The target was a tail protein from an unclassified Caudoviricetes phage: MTFSDIVDNVNAAATTVGLPALFGDTATQNVYSNQVTGMYFAFDVSSAFNPLSGVSVLQPSYTVTVRCLDTSYYLRDAALEIDCLIRTDLALQRFVTIFACRLNVTRVNIVKVQNEYNSIKSGWQATFEIASETL

The starting design was a 91-residue minibinder: QNLGGNYNFDLSDKPSEAAIKRYKKAGLMDEIIETANKLKSPVLKRRLAFVVNLAMQREVARTGDSDGELDPETKDDIREVLEELLAEDAQ

Predicted structure:
């Protein structure tokens, strides 16, 4: 399983949900926040060796961070902010359901994100740990 | 984590009664159990259990409604997962 395989699976899951998925680090995601109107996914991928195994690993482990984001009303309108968080959570839930069944996902951590980037976005972030298949 | 053993839907780790009720009302609980029993791959059984457990834990946190209906899109997504896992297991 390669970096390209992970990117392809993120894009495929996002397509099934019906939302764009934009790859990039935090700085790049900040640029995207100025360009996108509406709900979207932003994601990044990192890799690491598994030093605790003590065995040469032919494939790295991956951490995938996916944010479902929309226009924030943080500190301006609580009802609209709650609505934003409800809609982004549902979209992220759908993404996770589809994405996690296609890869060896061993852990998912989901947290709220508010007041992000220059164009102020809110939503939810899922962090996936993806392991190499050992059997 | 032992997803390769006997698979069952256990409330010990967080699915609320409301989430279980919604899945049962939608007919998904029987479909999930049937799929889990058909899958031969321990890895695919673990993926199914993981995805379903996560989906159920989040269902009630969003709606808060003990008698609510499962969102039609969530139902369709779960059914697609079941079909994909069975297809992968057959390969």
């Amino acid at each position: 399983m390669t970096f390209s395989d992970i990117v392809d699976n993120v894009n495929a899951a996002a397509t099934t949900v019906g939302l764009p998925a934009l790859f990039g680090d935090t700085a790049t995601q900040n640029v995207y926040s100025n360009q996108v109107t509406g709900m979207y996914f932003a994601f990044d991928v990192s890799s690491a060796f598994n030093p605790l195994s003590g065995v040469s690993v032919l494939q790295p482990s991956y951490t995938v961070t996916v944010r479902c984001l929309d226009t924030s009303y943080y500190l301006r309108d609580a009802a609209l902010e709650i609505d934003c968080l409800i809609r982004t959570d549902l979209a992220l839930q759908r993404f996770v359901t589809i994405f996690a069944c296609r890869l060896n996902v061993t852990r998912v951590n989901i947290v709220k994100v508010q007041n992000e980037y220059n164009s102020i976005k809110s939503g939810w972030q899922a962090t996936f740990e993806i392991a190499s298949e050992t059997l | 984590q032992n997803l390769g053993g006997n698979y069952n839907f256990d409330l010990s780790d967080k699915p609320s009664e409301a989430a279980i009720k919604r899945y049962k009302k939608a007919g998904l609980m029987d479909e999930i159990i049937e799929t889990a029993n058909k899958l031969k791959s321990p890895v695919l059984k673990r993926r199914l259990a993981f995805v379903v457990n996560l989906a159920m834990q989040r269902e009630v946190a969003r709606t808060g409604d003990s008698d609510g209906e499962l969102d039609p899109e969530t139902k369709d997504d779960i059914r697609e997962v079941l079909e994909e896992l069975l297809a992968e297991d057959a390969q």

The site comprised a target helix including Asp89 through Arg102, the following loop and strand through Lys112, and nearby Thr16, Trp124 and Glu133 to Leu135. The binder met it mainly with helices 3 and 4. All structures and binding effects described here came from prediction, not from laboratory measurement. Each candidate was made from the best design so far, called the parent, and compared with it.

The first candidate carried R46H, R47K and E80Q, and the predicted outcome was a decline in binding. On binder helix 3, Arg46 had hydrogen-bonded to target Asn104 and Val105, and Arg47 had engaged target Leu103 and Glu133. Binder Glu80 was peripheral. No reliable complex emerged, so the replacements' individual effects were unclear.

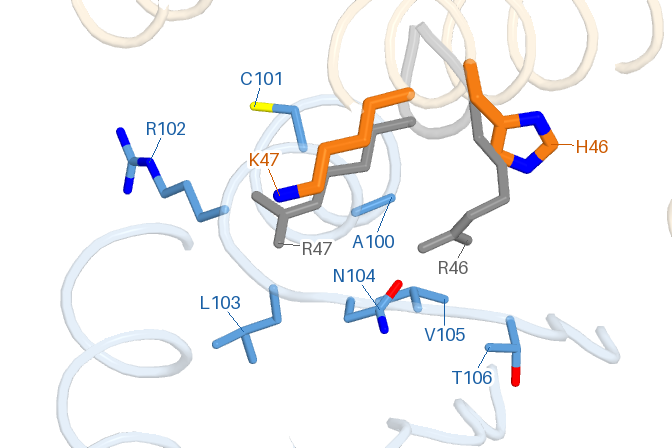
R46H and R47K beside target Leu103 to Val105, with old side chains gray, new ones orange and target residues blue. These views use one predicted model apiece and draw its polar contacts as dashes; the text goes by what most predictions agree on, which may be fewer bonds.

With R58K, binding was expected to be poorer. Arg58, on binder helix 3, had formed a salt bridge with target Asp89 and rested against target Ile110. The candidate could not be placed with confidence. Lysine kept the charge, so arginine's reach or forked tip may have mattered.

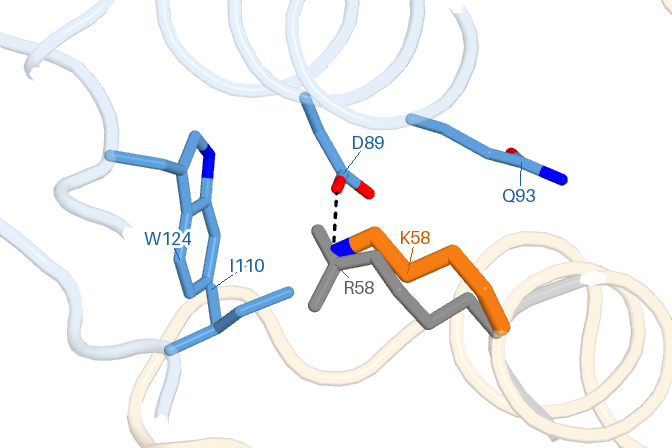
R58K near target Asp89 and Ile110.

Computationally, the binder carrying V51H and E59T bound less well than the parent. On binder helix 3, Val51 had nestled among target Thr97, Ala100 and Cys101, while Glu59 only grazed target Gln93. Histidine was perhaps too bulky and polar, though no dependable structure confirmed this.

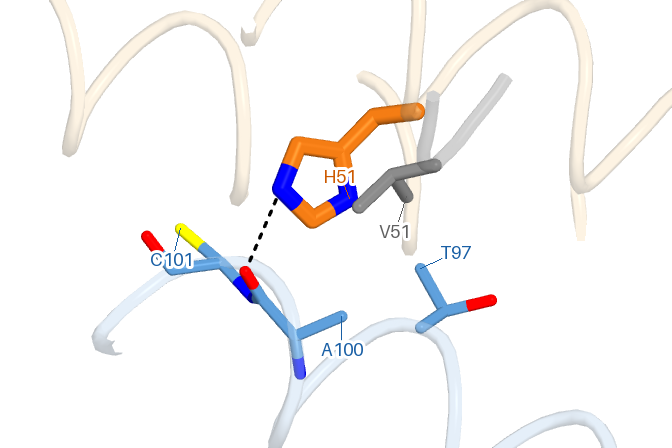
V51H against target Thr97, Ala100 and Cys101.

Together, R46E, F50W, A55G and D77A lowered predicted binding. They reversed a binder charge beside target Asn104, enlarged the ring lying over target Val105 to Val108, put flexible glycine in helix 3 and removed a salt bridge to target Arg94. The binding mode became uncertain, and any of them could have contributed.

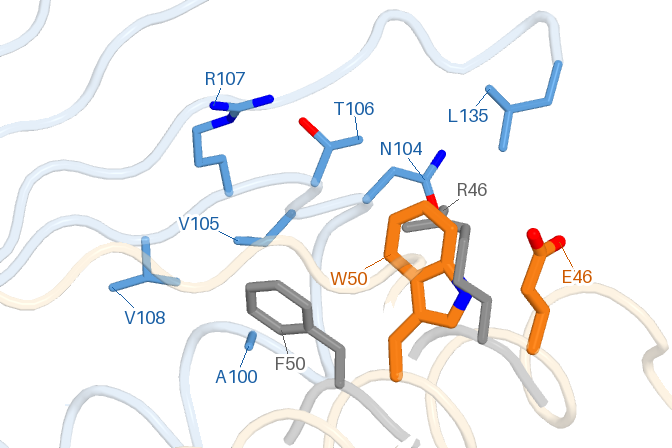
F50W and R46E along target Asn104 to Val108.

In silico, A55E, E84I and L85K reduced affinity. On binder helix 4, isoleucine could not keep Glu84's salt bridge to target Arg102, and the other replacements put charges near target Thr97 and Cys101. The new contacts could not be established.

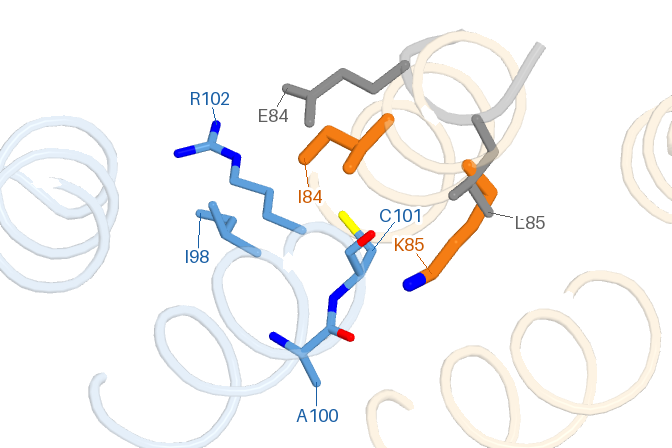
E84I and L85K overlaid on the parent's pose, near target Cys101 and Arg102.

A55Y was made alone, and the computed result was weaker binding. Binder Ala55, on helix 3, had just brushed target Gln93 and Thr97. There may have been little room for a ring, but no trustworthy pose was available to check.

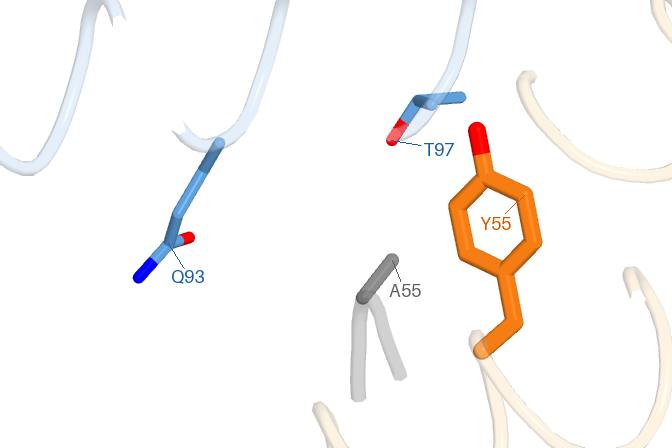
A55Y beside target Gln93 and Thr97.

With D77T, binding was predicted to be better. Asp77, on binder helix 4, had formed a salt bridge with target Arg94. Threonine hydrogen-bonded to that arginine and also reached target Thr97 and Ile98, suggesting that its hydroxyl and methyl suited this partly nonpolar patch. Binder Arg47 gained contact with target Cys101 but lost its salt bridge to target Glu133. D77T was carried forward.

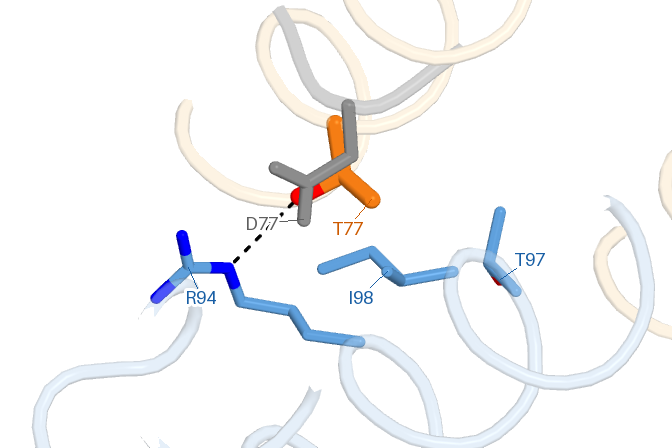
D77T among target Arg94, Thr97 and Ile98.

As modelled, the candidate with Y7R and E84Q bound far less well than the new parent. Tyr7, on binder strand 1, had paired its backbone with target Ile110, and binder Glu84 had held target Arg102. Neutral glutamine could not keep that salt bridge, but with no credible complex the cause stayed open.

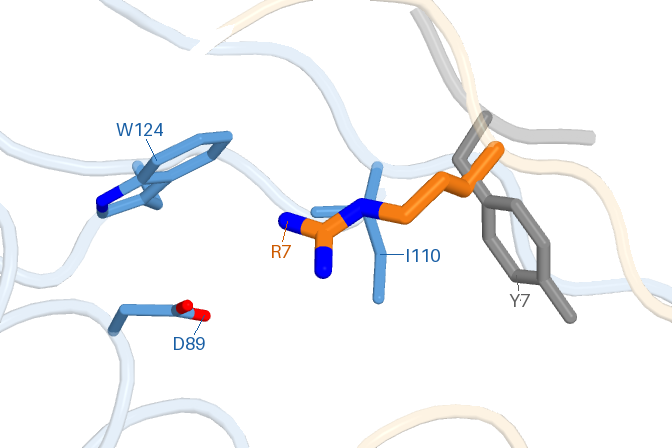
Y7R near target Asp89, Ile110 and Trp124.

Here N8W, V43I and L54Q raised predicted binding greatly. On binder helix 3, Gln54 traded leucine's contact with target Val108 for a hydrogen bond to target Gln93, and Ile43 only skimmed target Leu135. Binder Trp8 lost asparagine's contacts with target Arg107 and Asn109. These changes did not readily explain so large a gain. All three replacements entered the parent.

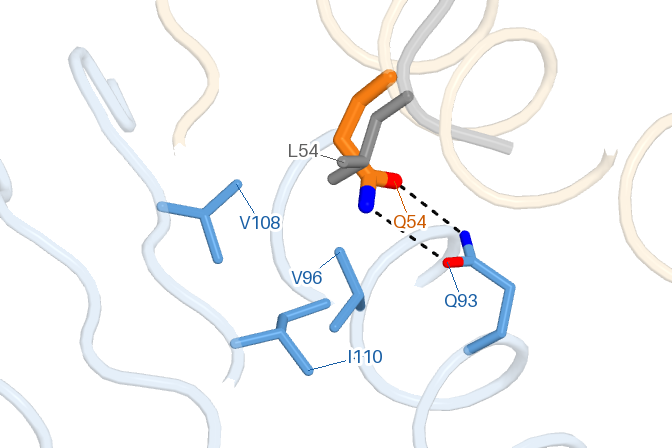
L54Q beside target Gln93, Val96 and Val108.

In silico, W8N and E88M increased affinity. Restored to binder strand 1, Asn8 hydrogen-bonded to target Asn109. On binder helix 4, Met88 reached target Cys101, where glutamate had made no lasting contact. Either could have helped, as could binder Tyr7's added contacts with the target strand. Both replacements were kept.

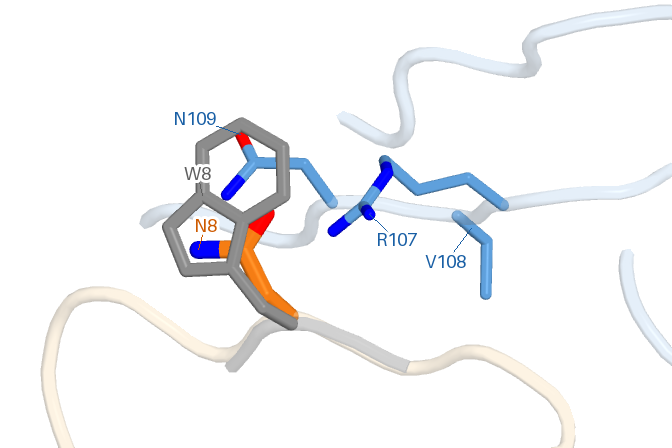
W8N facing target Arg107 to Asn109.

The next candidate combined I43S, F50M, R58S and L85D, and predicted binding fell steeply. Binder Ile43 had lain against target Thr134 and Leu135, binder Phe50 across the target strand and binder Leu85 against target Cys101. Smaller or charged side chains probably eroded this packing, and serine could not replace the salt bridge to target Asp89. No convincing pose remained.

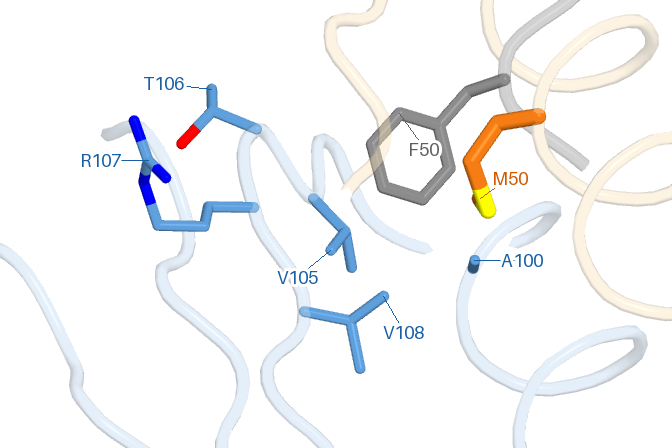
F50M overlaid on the parent's pose, by target Ala100 and Val105 to Val108.

With Y7R and R58L, binding was expected to be poorer. Binder Arg7 took over the salt bridge to target Asp89, kept its backbone pairing and leaned on target Trp124, while binder Leu58 settled against target Gln93 and Val96. Losses elsewhere, including binder Phe9's contact with target Val108, did not clearly account for the decline.

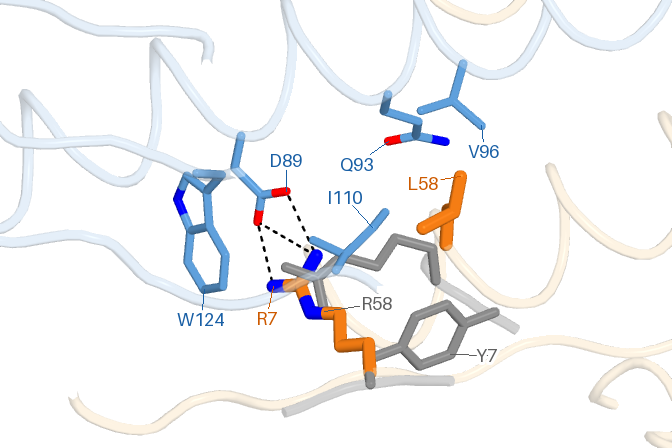
Y7R and R58L among target Asp89, Gln93, Val96 and Trp124.

Computationally, the binder carrying R58L and R62D bound much less favorably than the parent. Both helix 3 arginines had formed salt bridges with target Asp89. Removing them and placing an acid nearby plausibly turned attraction into repulsion, although the resulting geometry was unresolved.

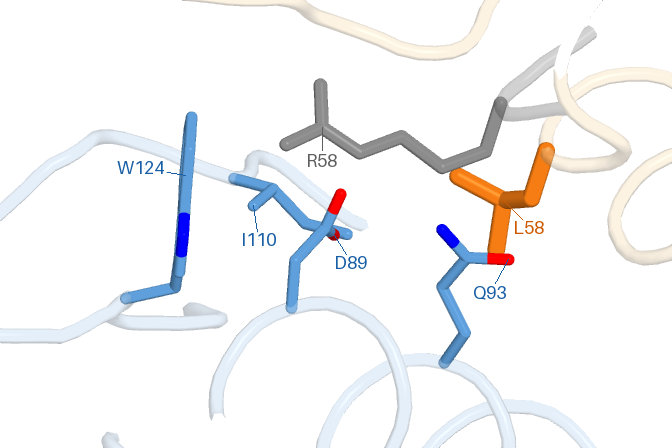
R58L near target Asp89, Gln93 and Ile110.

Together, G5Y, V51S and E80T sharply lowered modelled binding. Binder positions 5, in a loop, and 80, on helix 4, stayed marginal. Binder Ser51 still touched target Ala100 and Cys101 but exchanged packing against target Thr97 for a hydrogen bond to its backbone. Alongside V51H, this suggested a preference for a compact nonpolar residue, though neither replacement was tested alone.

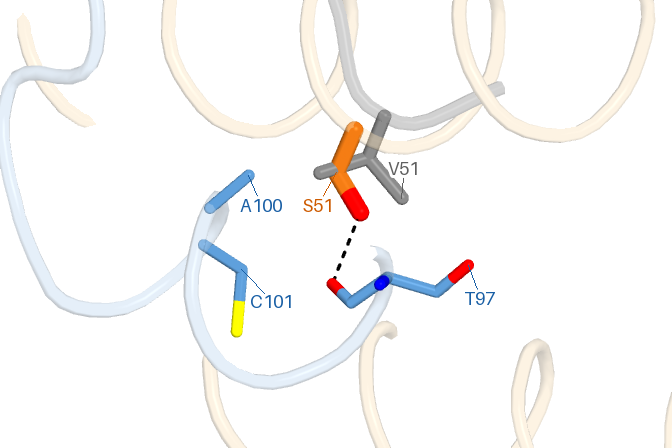
V51S against target Thr97, Ala100 and Cys101.

In silico, N6L, R47E and R62L cut affinity severely. Binder loop residue Asn6 had hydrogen-bonded to target Asn109, binder Arg47 to the backbone of target Cys101 and Arg102, and binder Arg62 had paired with target Asp89. None of the new side chains could donate such bonds, a possible reason why no reliable complex was found.

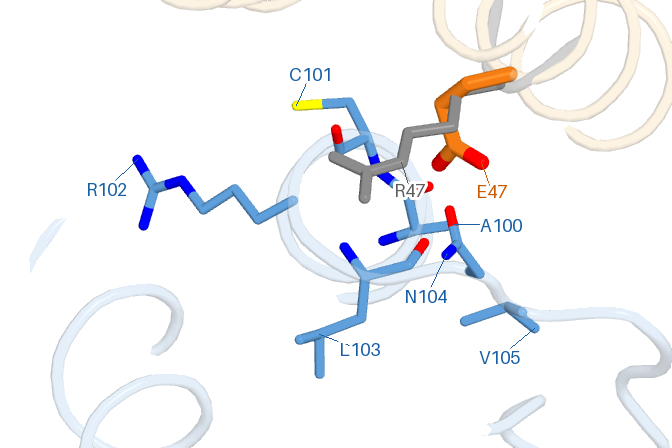
R47E overlaid on the parent's pose, beside target Ala100 to Val105.

E84D was made alone, and the computed outcome was a large decline. Binder Asp84 kept the salt bridge to target Arg102 but no longer packed against it, and the binder's N-terminal segment lost contacts too. Charge alone seemed insufficient without glutamate's extra length.

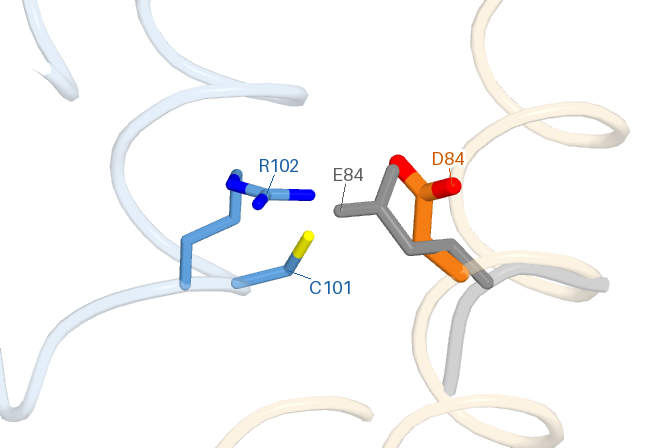
E84D beside target Cys101 and Arg102.

With Y7R alone, binding was predicted to be poorer. Binder Tyr7 had hydrogen-bonded through its backbone to target Asn109 and Ile110, whereas arginine hardly engaged that strand. It made no salt bridge to target Asp89, perhaps because binder Arg58 occupied the approach.

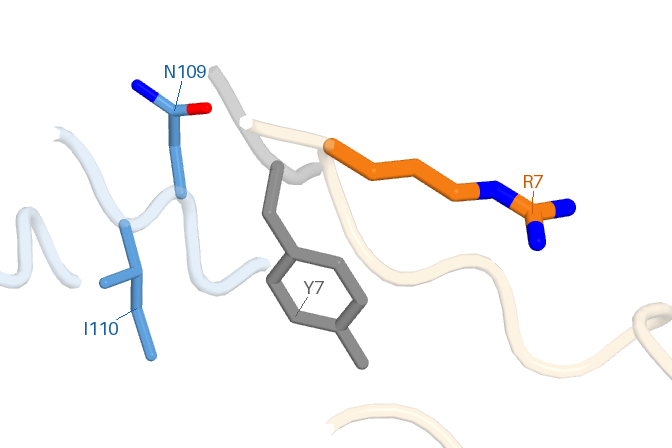
Y7R next to target Asn109 and Ile110.

As modelled, the candidate with Y7R, F50K, Q54L and R58L bound better than the parent. Binder Arg7 held both the target strand and target Asp89, and binder Leu58 lay against target Gln93 and Val96. Binder Leu3 gained a backbone hydrogen bond to target Lys112, and binder Arg47 regained target Glu133. Since Y7R with R58L had fared worse, F50K, Q54L or both apparently tipped the balance. Their contacts did not show how, as both new side chains scarcely met the target. All four replacements were kept.

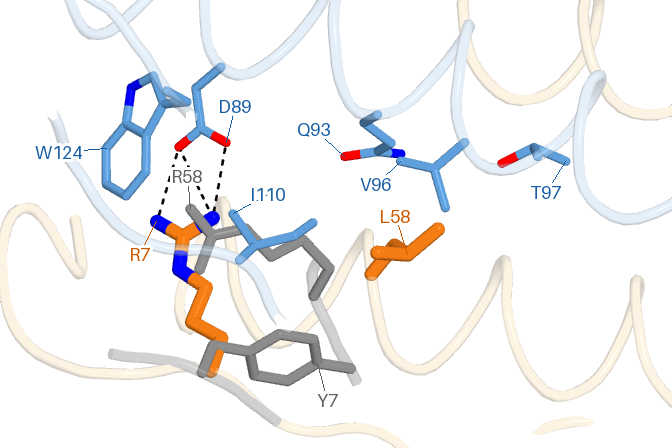
Y7R and R58L with target Asp89, Gln93, Val96, Ile110 and Trp124.

That candidate was the best overall, predicted to bind far better than the start, from which it differed by Y7R, V43I, F50K, R58L, D77T and E88M: QNLGGNRNFDLSDKPSEAAIKRYKKAGLMDEIIETANKLKSPILKRRLAKVVNLAMQLEVARTGDSDGELDPETKDTIREVLEELLAMDAQ

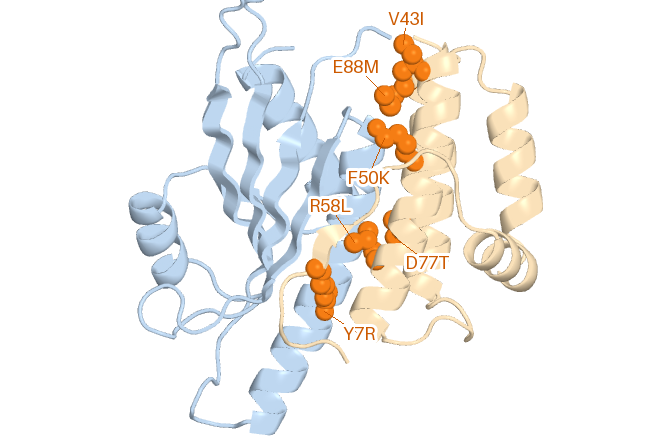
The whole final complex, with the target pale blue, the binder pale orange and side chains that differ from the start as orange spheres.

The predictions favored a binder that held both the target's strand and its helix. Along the strand, binder position 7 paired its backbone with target Ile110, binder Asn6 and Asn8 hydrogen-bonded to target Asn109, and binder Phe9 covered target Val108 and Ile110. Along the helix, compact binder Val51, Thr77 and Val81 fitted the patch from target Thr97 to Cys101, flanked by nonpolar binder Leu85 and Met88. Long charged side chains lined the edges: binder Arg47 by target Cys101 and Glu133, binder Arg62 by target Asp89 and Gln93, and binder Glu84 at target Arg102. Every parent gave target Asp89 an arginine partner, from binder position 58 or 7, but moving it to 7 paid off only alongside F50K and Q54L.

The predictions disfavored lysine at binder position 58, tyrosine at 55 and a shorter acid at 84. Less directly, combined replacements argued against polar residues at binder position 51, charges at 85 and the loss of arginine at 46, 47 or 62.